An antibody Fv against a Trichococcus tail fiber protein

The surface this antibody covers is a patch of beta strands and adjoining loops on a tail fiber protein from Trichococcus. Every structure and outcome here is a computational prediction, untested at the bench.

Target sequence: MAYIKQSWGDYDDTKSEAQNAANGAVVTADRMNHMENGIANAVDKLTFDKLEADSKAIGVQLSERAIVESGGNEADGYYTKYGNGDIEFWGKIDLYGTFSTGSVATFTKTLPFSCVNPVQVVLTGSMYDGSGAFSDFRAGAYRNGSNVNGFFGHVRCEFAASTQSYMGVHYQGKGRWK

Starting Fv: VH: QVQLQESGPGLVKPSETLSLTCTVSGGSVDDDQYYWGWIRQPPGKGLEWIGSILFLDITVYNPSLKSRVTISVDTSKNQFSLKMNSMTAADTAVYYCAREEPDPKEDGKLITGRFPDYWGQGTLVTVSS VL: QSALTQPPSVSGAPGQRVAISCTGSSANIGTDNDVHWYQQLPRTAPKLLIYGNDKRPSGVPDRFSGSQSGTSASLVITGLQPEDEADYFCQSTQSGSSVLVFGTGTKVTVL

Backbone model:
């Protein structure tokens, strides 16, 4: 509270100056300066409107990048949802199979969240069968009705693998949760 | 609905190259959910897979035909094509183009299986001297 | 290249049940391989009838059913109709490869 109001009374011509002063009816330098200091310390409407607008703008910027949800685990993958509707996600898929040179395999990943638009995903992979194989990777959005809740990928074996091969596919991606 | 239509010559001389084109309508050849393949059927006989193209540039071929087969895609015309060199009378068949899907899956397993879901009407190619 | 083995023909009267077997090596039919079935009417292209062992596409009557066990698959037609007279082919993908393998084909005759 920056300003404490003074009490003002009507001047009464039948009373003494002292009586009128006690009733708050006398104009003095101290009382006028009290008002002048109150005015000087007041926030004018233009300054208040600017502060209010700036505060609202800062609040909007903070809420857009505020984390509204984080979750997942090593098996399902991890994600972070932001207030502006962005979602980021990442993880690893353990895949097992047998391939020969030039064969193509398909895999899917169900995500622990849904997106309203196709997700974009970057994939890398390695084959841990002792021979060190890698393949071309492509990813596409996997839809459930109007929502996207996963992605599929394709890989190619560039050379002969053993009868039982393991592949770790690392992924990271972005999407829109709203 | 997706539709496939084969086009090309119905007669090829021995030792020459067969060139067939499949035009896709109601869908796109660059849709990465699907693969595109060629299958043939000699008159009165069974079906033989020739080859497929995946992701516009990854080709897989029947090992018995691999040395003389080339499959390609032209995304600007929404078409994919078959070239088969060194034709012989044994290559006389109805040639089909087809769209292929990966086998159904419900987990993160590697799936190598796939199946034709839509076929063209077929075109007879006769190799005659 | 290897093929899936089917009987050359089967026959039945209208309303009866017929079954078509499809057998292969463990590389062609097994836990890693789905079996698909096609109907080919005379002088027409094959049409997908069953996919993923036992799934029917939209528009295929429920009298057609499929199953897979071990290294064998089966297509069953119940309530056989005259329009079911056609050639039927099974198909799979060789395990660990991209090679499509078709069955030898079965002619179904409606008596």

Residues are numbered sequentially along each chain, not by an antibody scheme. At the start, heavy-chain CDR-H3 lies along the target strand bearing Thr106, CDR-H1 meets target Phe152, and CDR-H2 reaches target Val104, Arg138 and His154. Light-chain CDR-L3 hydrogen-bonds to target Ser100 and Val104.

1. Heavy-chain G108M with light-chain S98Q is inferior to the starting design by the score. Gly108 grazes target Ile93 through Leu95 and Thr108, while Ser98 hydrogen-bonds to the backbone of target Val104. Both replacements are longer and may fit poorly, but the variant has no reliable placement from which to read new contacts.

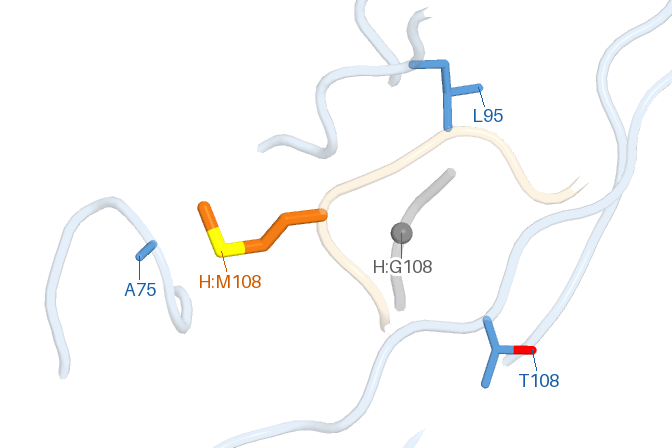
Heavy-chain G108M near target Ala75, Leu95 and Thr108, with the old side chain gray, the new one orange and target residues blue. Dashes in these pictures mark polar contacts in a single prediction; a bond that most other predictions lack is treated as absent in the text.

2. With heavy-chain K105D and I111T, the modelled interface deteriorates. Lys105 has no steady target contact, and Ile111 pairs with target Thr106 through backbone atoms that threonine also has. The binding mode becomes uncertain, and these contacts do not explain why.

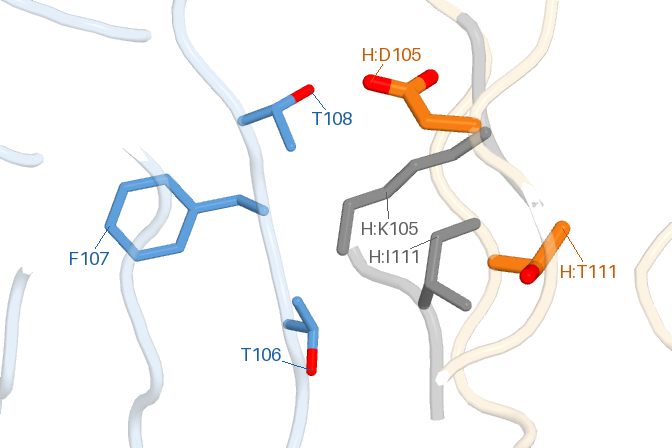
Heavy-chain I111T and K105D, laid onto the earlier pose, with target Thr106, Phe107 and Thr108.

3. Heavy-chain Y35F and K105T make predicted affinity fall sharply. Tyr35 only brushes target Thr106 and Lys105 holds nothing, yet the variant finds no convincing position. Perhaps the lost hydroxyl or charge helps shape the antibody's own loops.

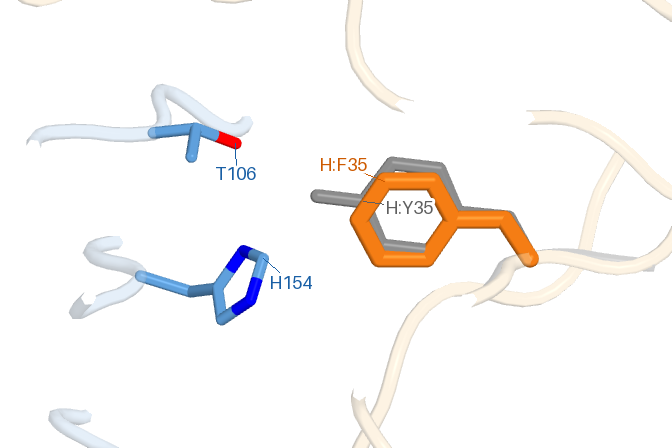
Heavy-chain Y35F, laid onto the earlier pose, with target Thr106 and His154.

4. The variant carrying heavy-chain D107N and L110S is far inferior by the score. Asp107 just reaches target Thr108, whereas Leu110 nestles among target Leu95, Tyr96, Gly97, Phe99, Ala105 and Phe107. A small polar serine would leave this largely hydrophobic pocket unfilled. That is the likelier cause, though the substitutions come together and the new complex is unresolved.

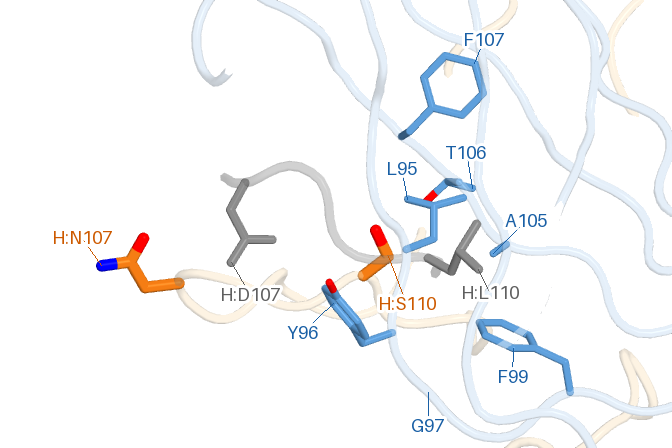
Heavy-chain L110S and D107N with target residues including Leu95, Tyr96, Phe99 and Phe107.

5. Predicted affinity falls with heavy-chain Y35T and L110M, and no dependable pose emerges. Methionine is hydrophobic, but it is unbranched and more flexible than leucine, so it may fit the same pocket less well. Losing the Tyr35 ring beside target Thr106 could also contribute.

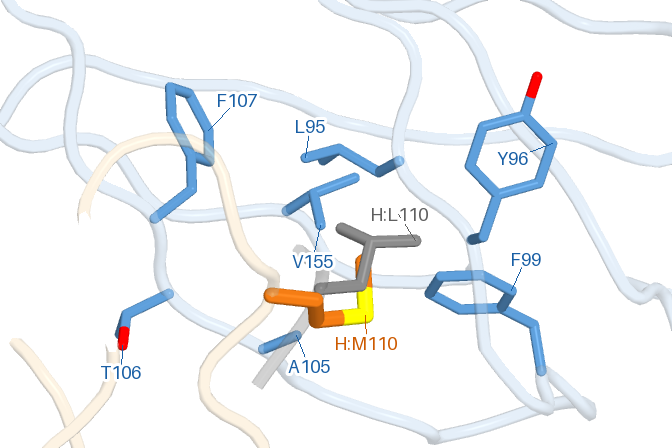
Heavy-chain L110M with target residues including Leu95, Phe99, Phe107 and Val155.

6. Heavy-chain D107G and G108R leave the modelled interface about as good as before. Both positions give up their light contacts around target Thr108, while the backbone of heavy-chain Thr59 gains a hydrogen bond to target Arg156. The loop evidently can accept a large residue here, possibly because the neighbouring new glycine lets it bend away. The starting design remains the best design so far.

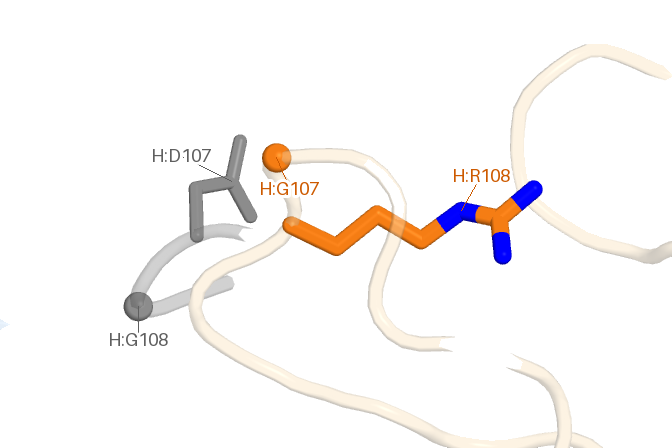
Heavy-chain G108R and D107G, with the old binder laid onto the new pose and no target residue close enough to draw.

7. Pairing heavy-chain G108T with light-chain S98F makes the modelled interface deteriorate badly. Phenylalanine cannot make serine's hydrogen bond to the target Val104 backbone, and a branched threonine may constrain the loop beside target Leu95. With no trustworthy complex, neither explanation can be singled out.

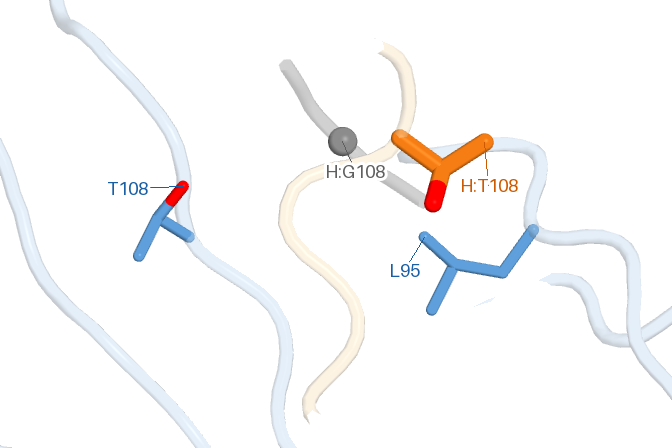
Heavy-chain G108T, laid onto the earlier pose, with target Leu95 and Thr108.

8. Heavy-chain F55V with D107F brings a steep fall in predicted affinity. Phe55 rests against target Arg138 and His154, both good partners for an aromatic face, and valine has less reach. The other substitution puts a bulky nonpolar ring by polar target Thr108. Either could account for the variant's uncertain placement.

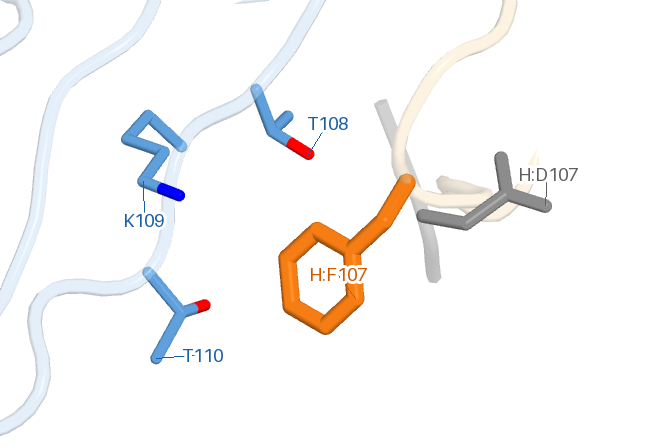
Heavy-chain D107F with target Thr108, Lys109 and Thr110.

9. A variant with heavy-chain L54Y and L110N is much inferior by the score. Leu54 only skims target Val104, while Leu110 fills the pocket by target Phe99 and Phe107. Asparagine is close to leucine in size, but burying its amide there is probably costly. The larger tyrosine may add to the trouble, and no clear pose survives.

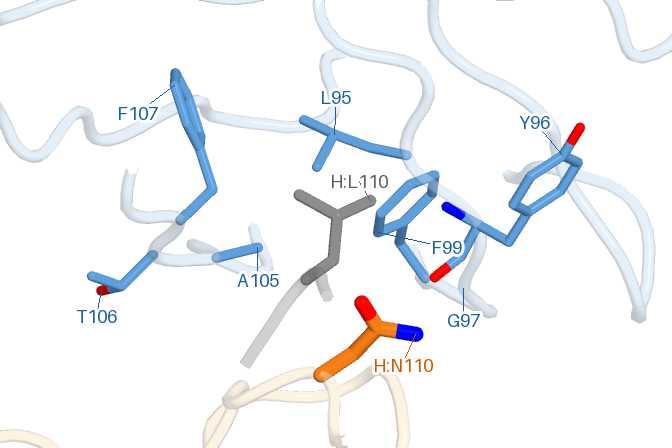
Heavy-chain L110N, laid onto the earlier pose, with target residues including Leu95, Tyr96, Phe99 and Phe107.

10. With heavy-chain Q33R and V60F, the modelled interface improves. Gln33 lies on target Phe152, whereas the longer arginine lies along target Tyr142, Asn144 and Gly145. Heavy-chain Asp32 likewise leaves Phe152 and settles against target Arg143, and heavy-chain Leu110 now reaches target Met167. Phe60 adds only a glancing contact with target Val104 to valine's with Gly102. The shift of CDR-H1 seems the likelier source of the gain, though it is not isolated. Both substitutions are carried forward in the new best design so far.

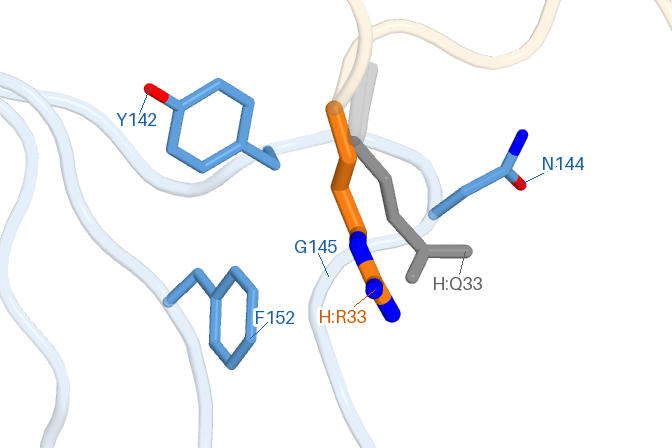
Heavy-chain Q33R with target Tyr142, Asn144, Gly145 and Phe152.

11. Adding heavy-chain D30I and T112S makes predicted affinity fall. In the best design so far, Asp30 forms a salt bridge and a backbone hydrogen bond with target Arg143; isoleucine merely grazes it. Ser112 loses threonine's faint contact with target Ala105. Heavy-chain Arg33 also lets go of target Asn144 and Gly145, and heavy-chain Leu110 of target Met167, although heavy-chain Phe60 closes on target Val104. The charge pair probably helps hold CDR-H1 in place.

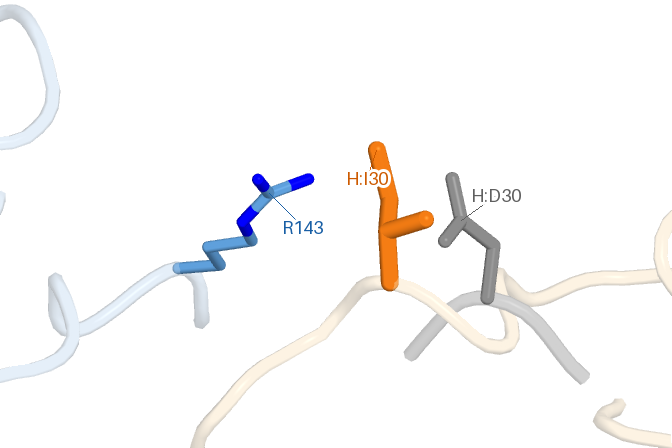
Heavy-chain D30I with target Arg143.

12. The modelled interface deteriorates severely with heavy-chain F55S and D107Y. By now Phe55 sits against target Tyr142 and His154, and Asp107 hydrogen-bonds to target Thr108 and Thr110 while lying against Lys109. Serine removes the aromatic packing, and tyrosine is a poor mimic of a compact carboxylate. The variant cannot be placed with confidence.

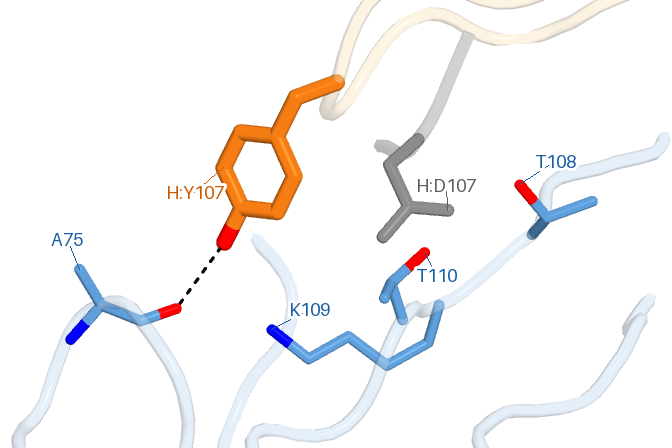
Heavy-chain D107Y with target Ala75, Thr108, Lys109 and Thr110.

13. Heavy-chain D30T with D107V is far inferior by the score. Threonine cannot form the salt bridge to target Arg143, and valine's side chain cannot hydrogen-bond to target Thr108 or Thr110. Losing both polar anchors at once plausibly explains why no definite binding mode remains.

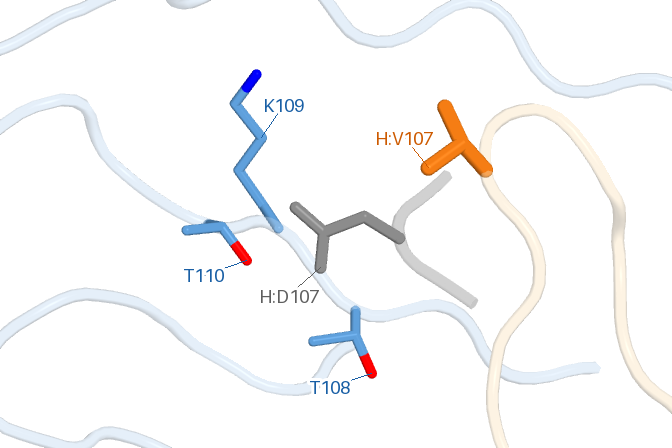
Heavy-chain D107V with target Thr108, Lys109 and Thr110.

14. Predicted affinity falls a long way with heavy-chain D32S and Y35D. Asp32 lies against target Tyr142 and Arg143 and hydrogen-bonds to the backbone of Arg143 and Asn144, which a shorter, neutral serine may not manage. Y35D swaps a ring for a charge near hydrophobic target Val104. The resulting complex is too uncertain to apportion the loss.

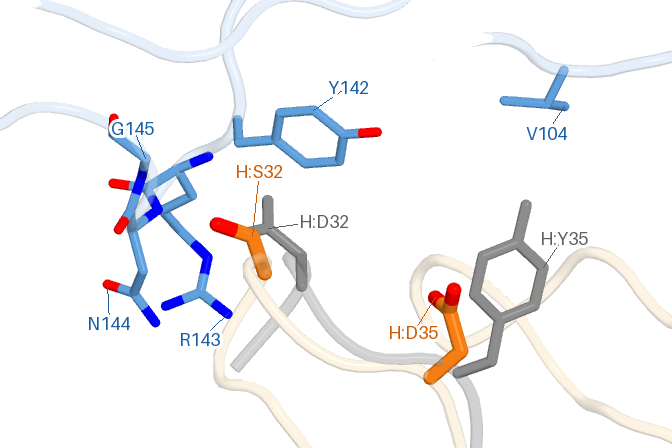
Heavy-chain D32S and Y35D, laid onto the earlier pose, with target Val104 and Tyr142 through Gly145.

15. Heavy-chain F60L and G108V cause the modelled interface to deteriorate greatly, leaving no credible pose. Phe60 only brushes target Gly102 and Val104, and Gly108 is similarly light against target Leu95 and its neighbours, so lost contacts explain little. Valine may restrict a turn that needs a flexible residue nearby.

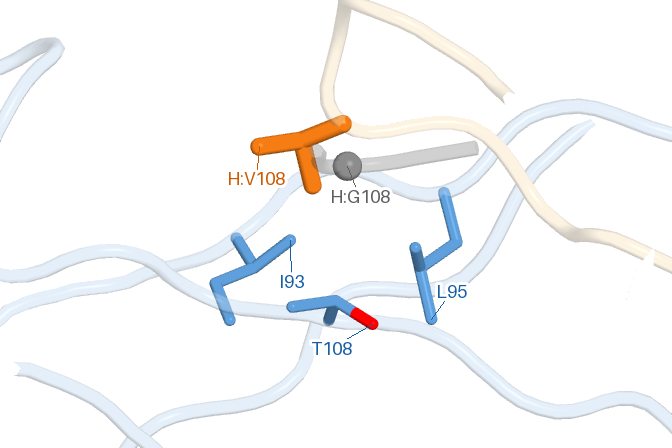
Heavy-chain G108V with target Ile93, Leu95 and Thr108.

16. With heavy-chain I58T and P104N, predicted affinity rises substantially. Ile58 scarcely reaches target Arg156, but threonine keeps the branched shape and adds a hydroxyl that hydrogen-bonds to it. Asn104 grazes target Thr108, where proline makes no steady contact. Heavy-chain Glu106 now packs against and hydrogen-bonds to target Tyr96, and heavy-chain Phe60 settles onto target Val104. Removing proline may free CDR-H3 to fit more closely, though the credit cannot be divided. Both substitutions are kept.

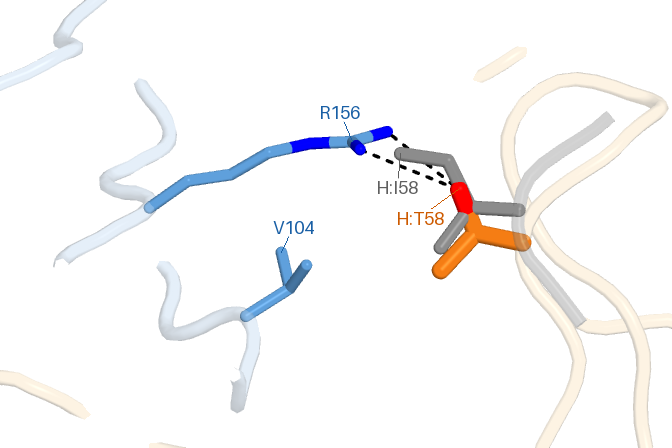
Heavy-chain I58T with target Val104 and Arg156.

Variant 16 is the best design overall, carrying heavy-chain Q33R, I58T, V60F and P104N. It is far superior to the start by the score, and its interface is predicted with moderate confidence.

Final Fv: VH: QVQLQESGPGLVKPSETLSLTCTVSGGSVDDDRYYWGWIRQPPGKGLEWIGSILFLDTTFYNPSLKSRVTISVDTSKNQFSLKMNSMTAADTAVYYCAREEPDNKEDGKLITGRFPDYWGQGTLVTVSS VL: QSALTQPPSVSGAPGQRVAISCTGSSANIGTDNDVHWYQQLPRTAPKLLIYGNDKRPSGVPDRFSGSQSGTSASLVITGLQPEDEADYFCQSTQSGSSVLVFGTGTKVTVL

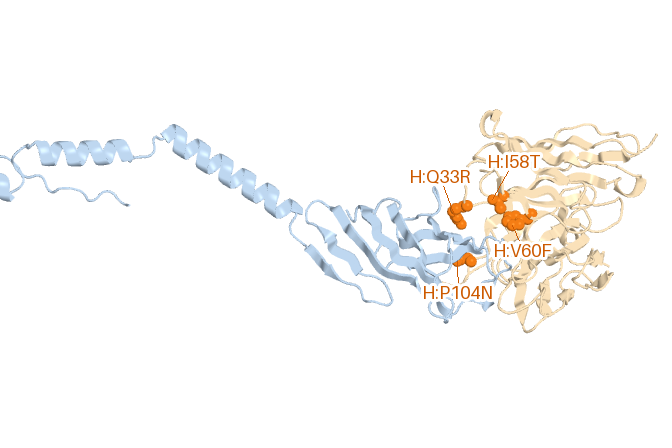
The final complex, with the target pale blue, the binder pale orange and side chains that differ from the start as orange spheres.

The predictions favor a hydrophobic anchor flanked by polar contacts. Heavy-chain Leu110 fills the pocket lined by target Leu95, Phe99, Phe107, Val155 and Met167. Around it, heavy-chain Gly108, Leu110 and Ile111 pair backbone to backbone with target Tyr96, Thr106 and Thr108, as light-chain Gly96 does with target Ser100.

The polar margins favor acidic side chains: heavy-chain Asp30 and Asp32 at target Arg143 and Asn144, Asp107 at target Thr108 and Thr110, and Glu106 at target Tyr96. Heavy-chain Arg33 lies along target Asn144 and Gly145, and Thr58 offers a hydroxyl to target Arg156. Aromatic rings suit heavy-chain position 55, against target Tyr142 and His154, and position 60, against target Val104.

The predictions argue against making heavy-chain Leu110 polar, shrinking Phe55, removing the CDR-H1 acids, or placing hydrophobic or aromatic residues at 107. Heavy-chain Tyr35 is best left alone, as is Gly108, whose replacement is tolerated only alongside a new glycine at 107. Because every variant changes two residues, these preferences remain inferences from pairs.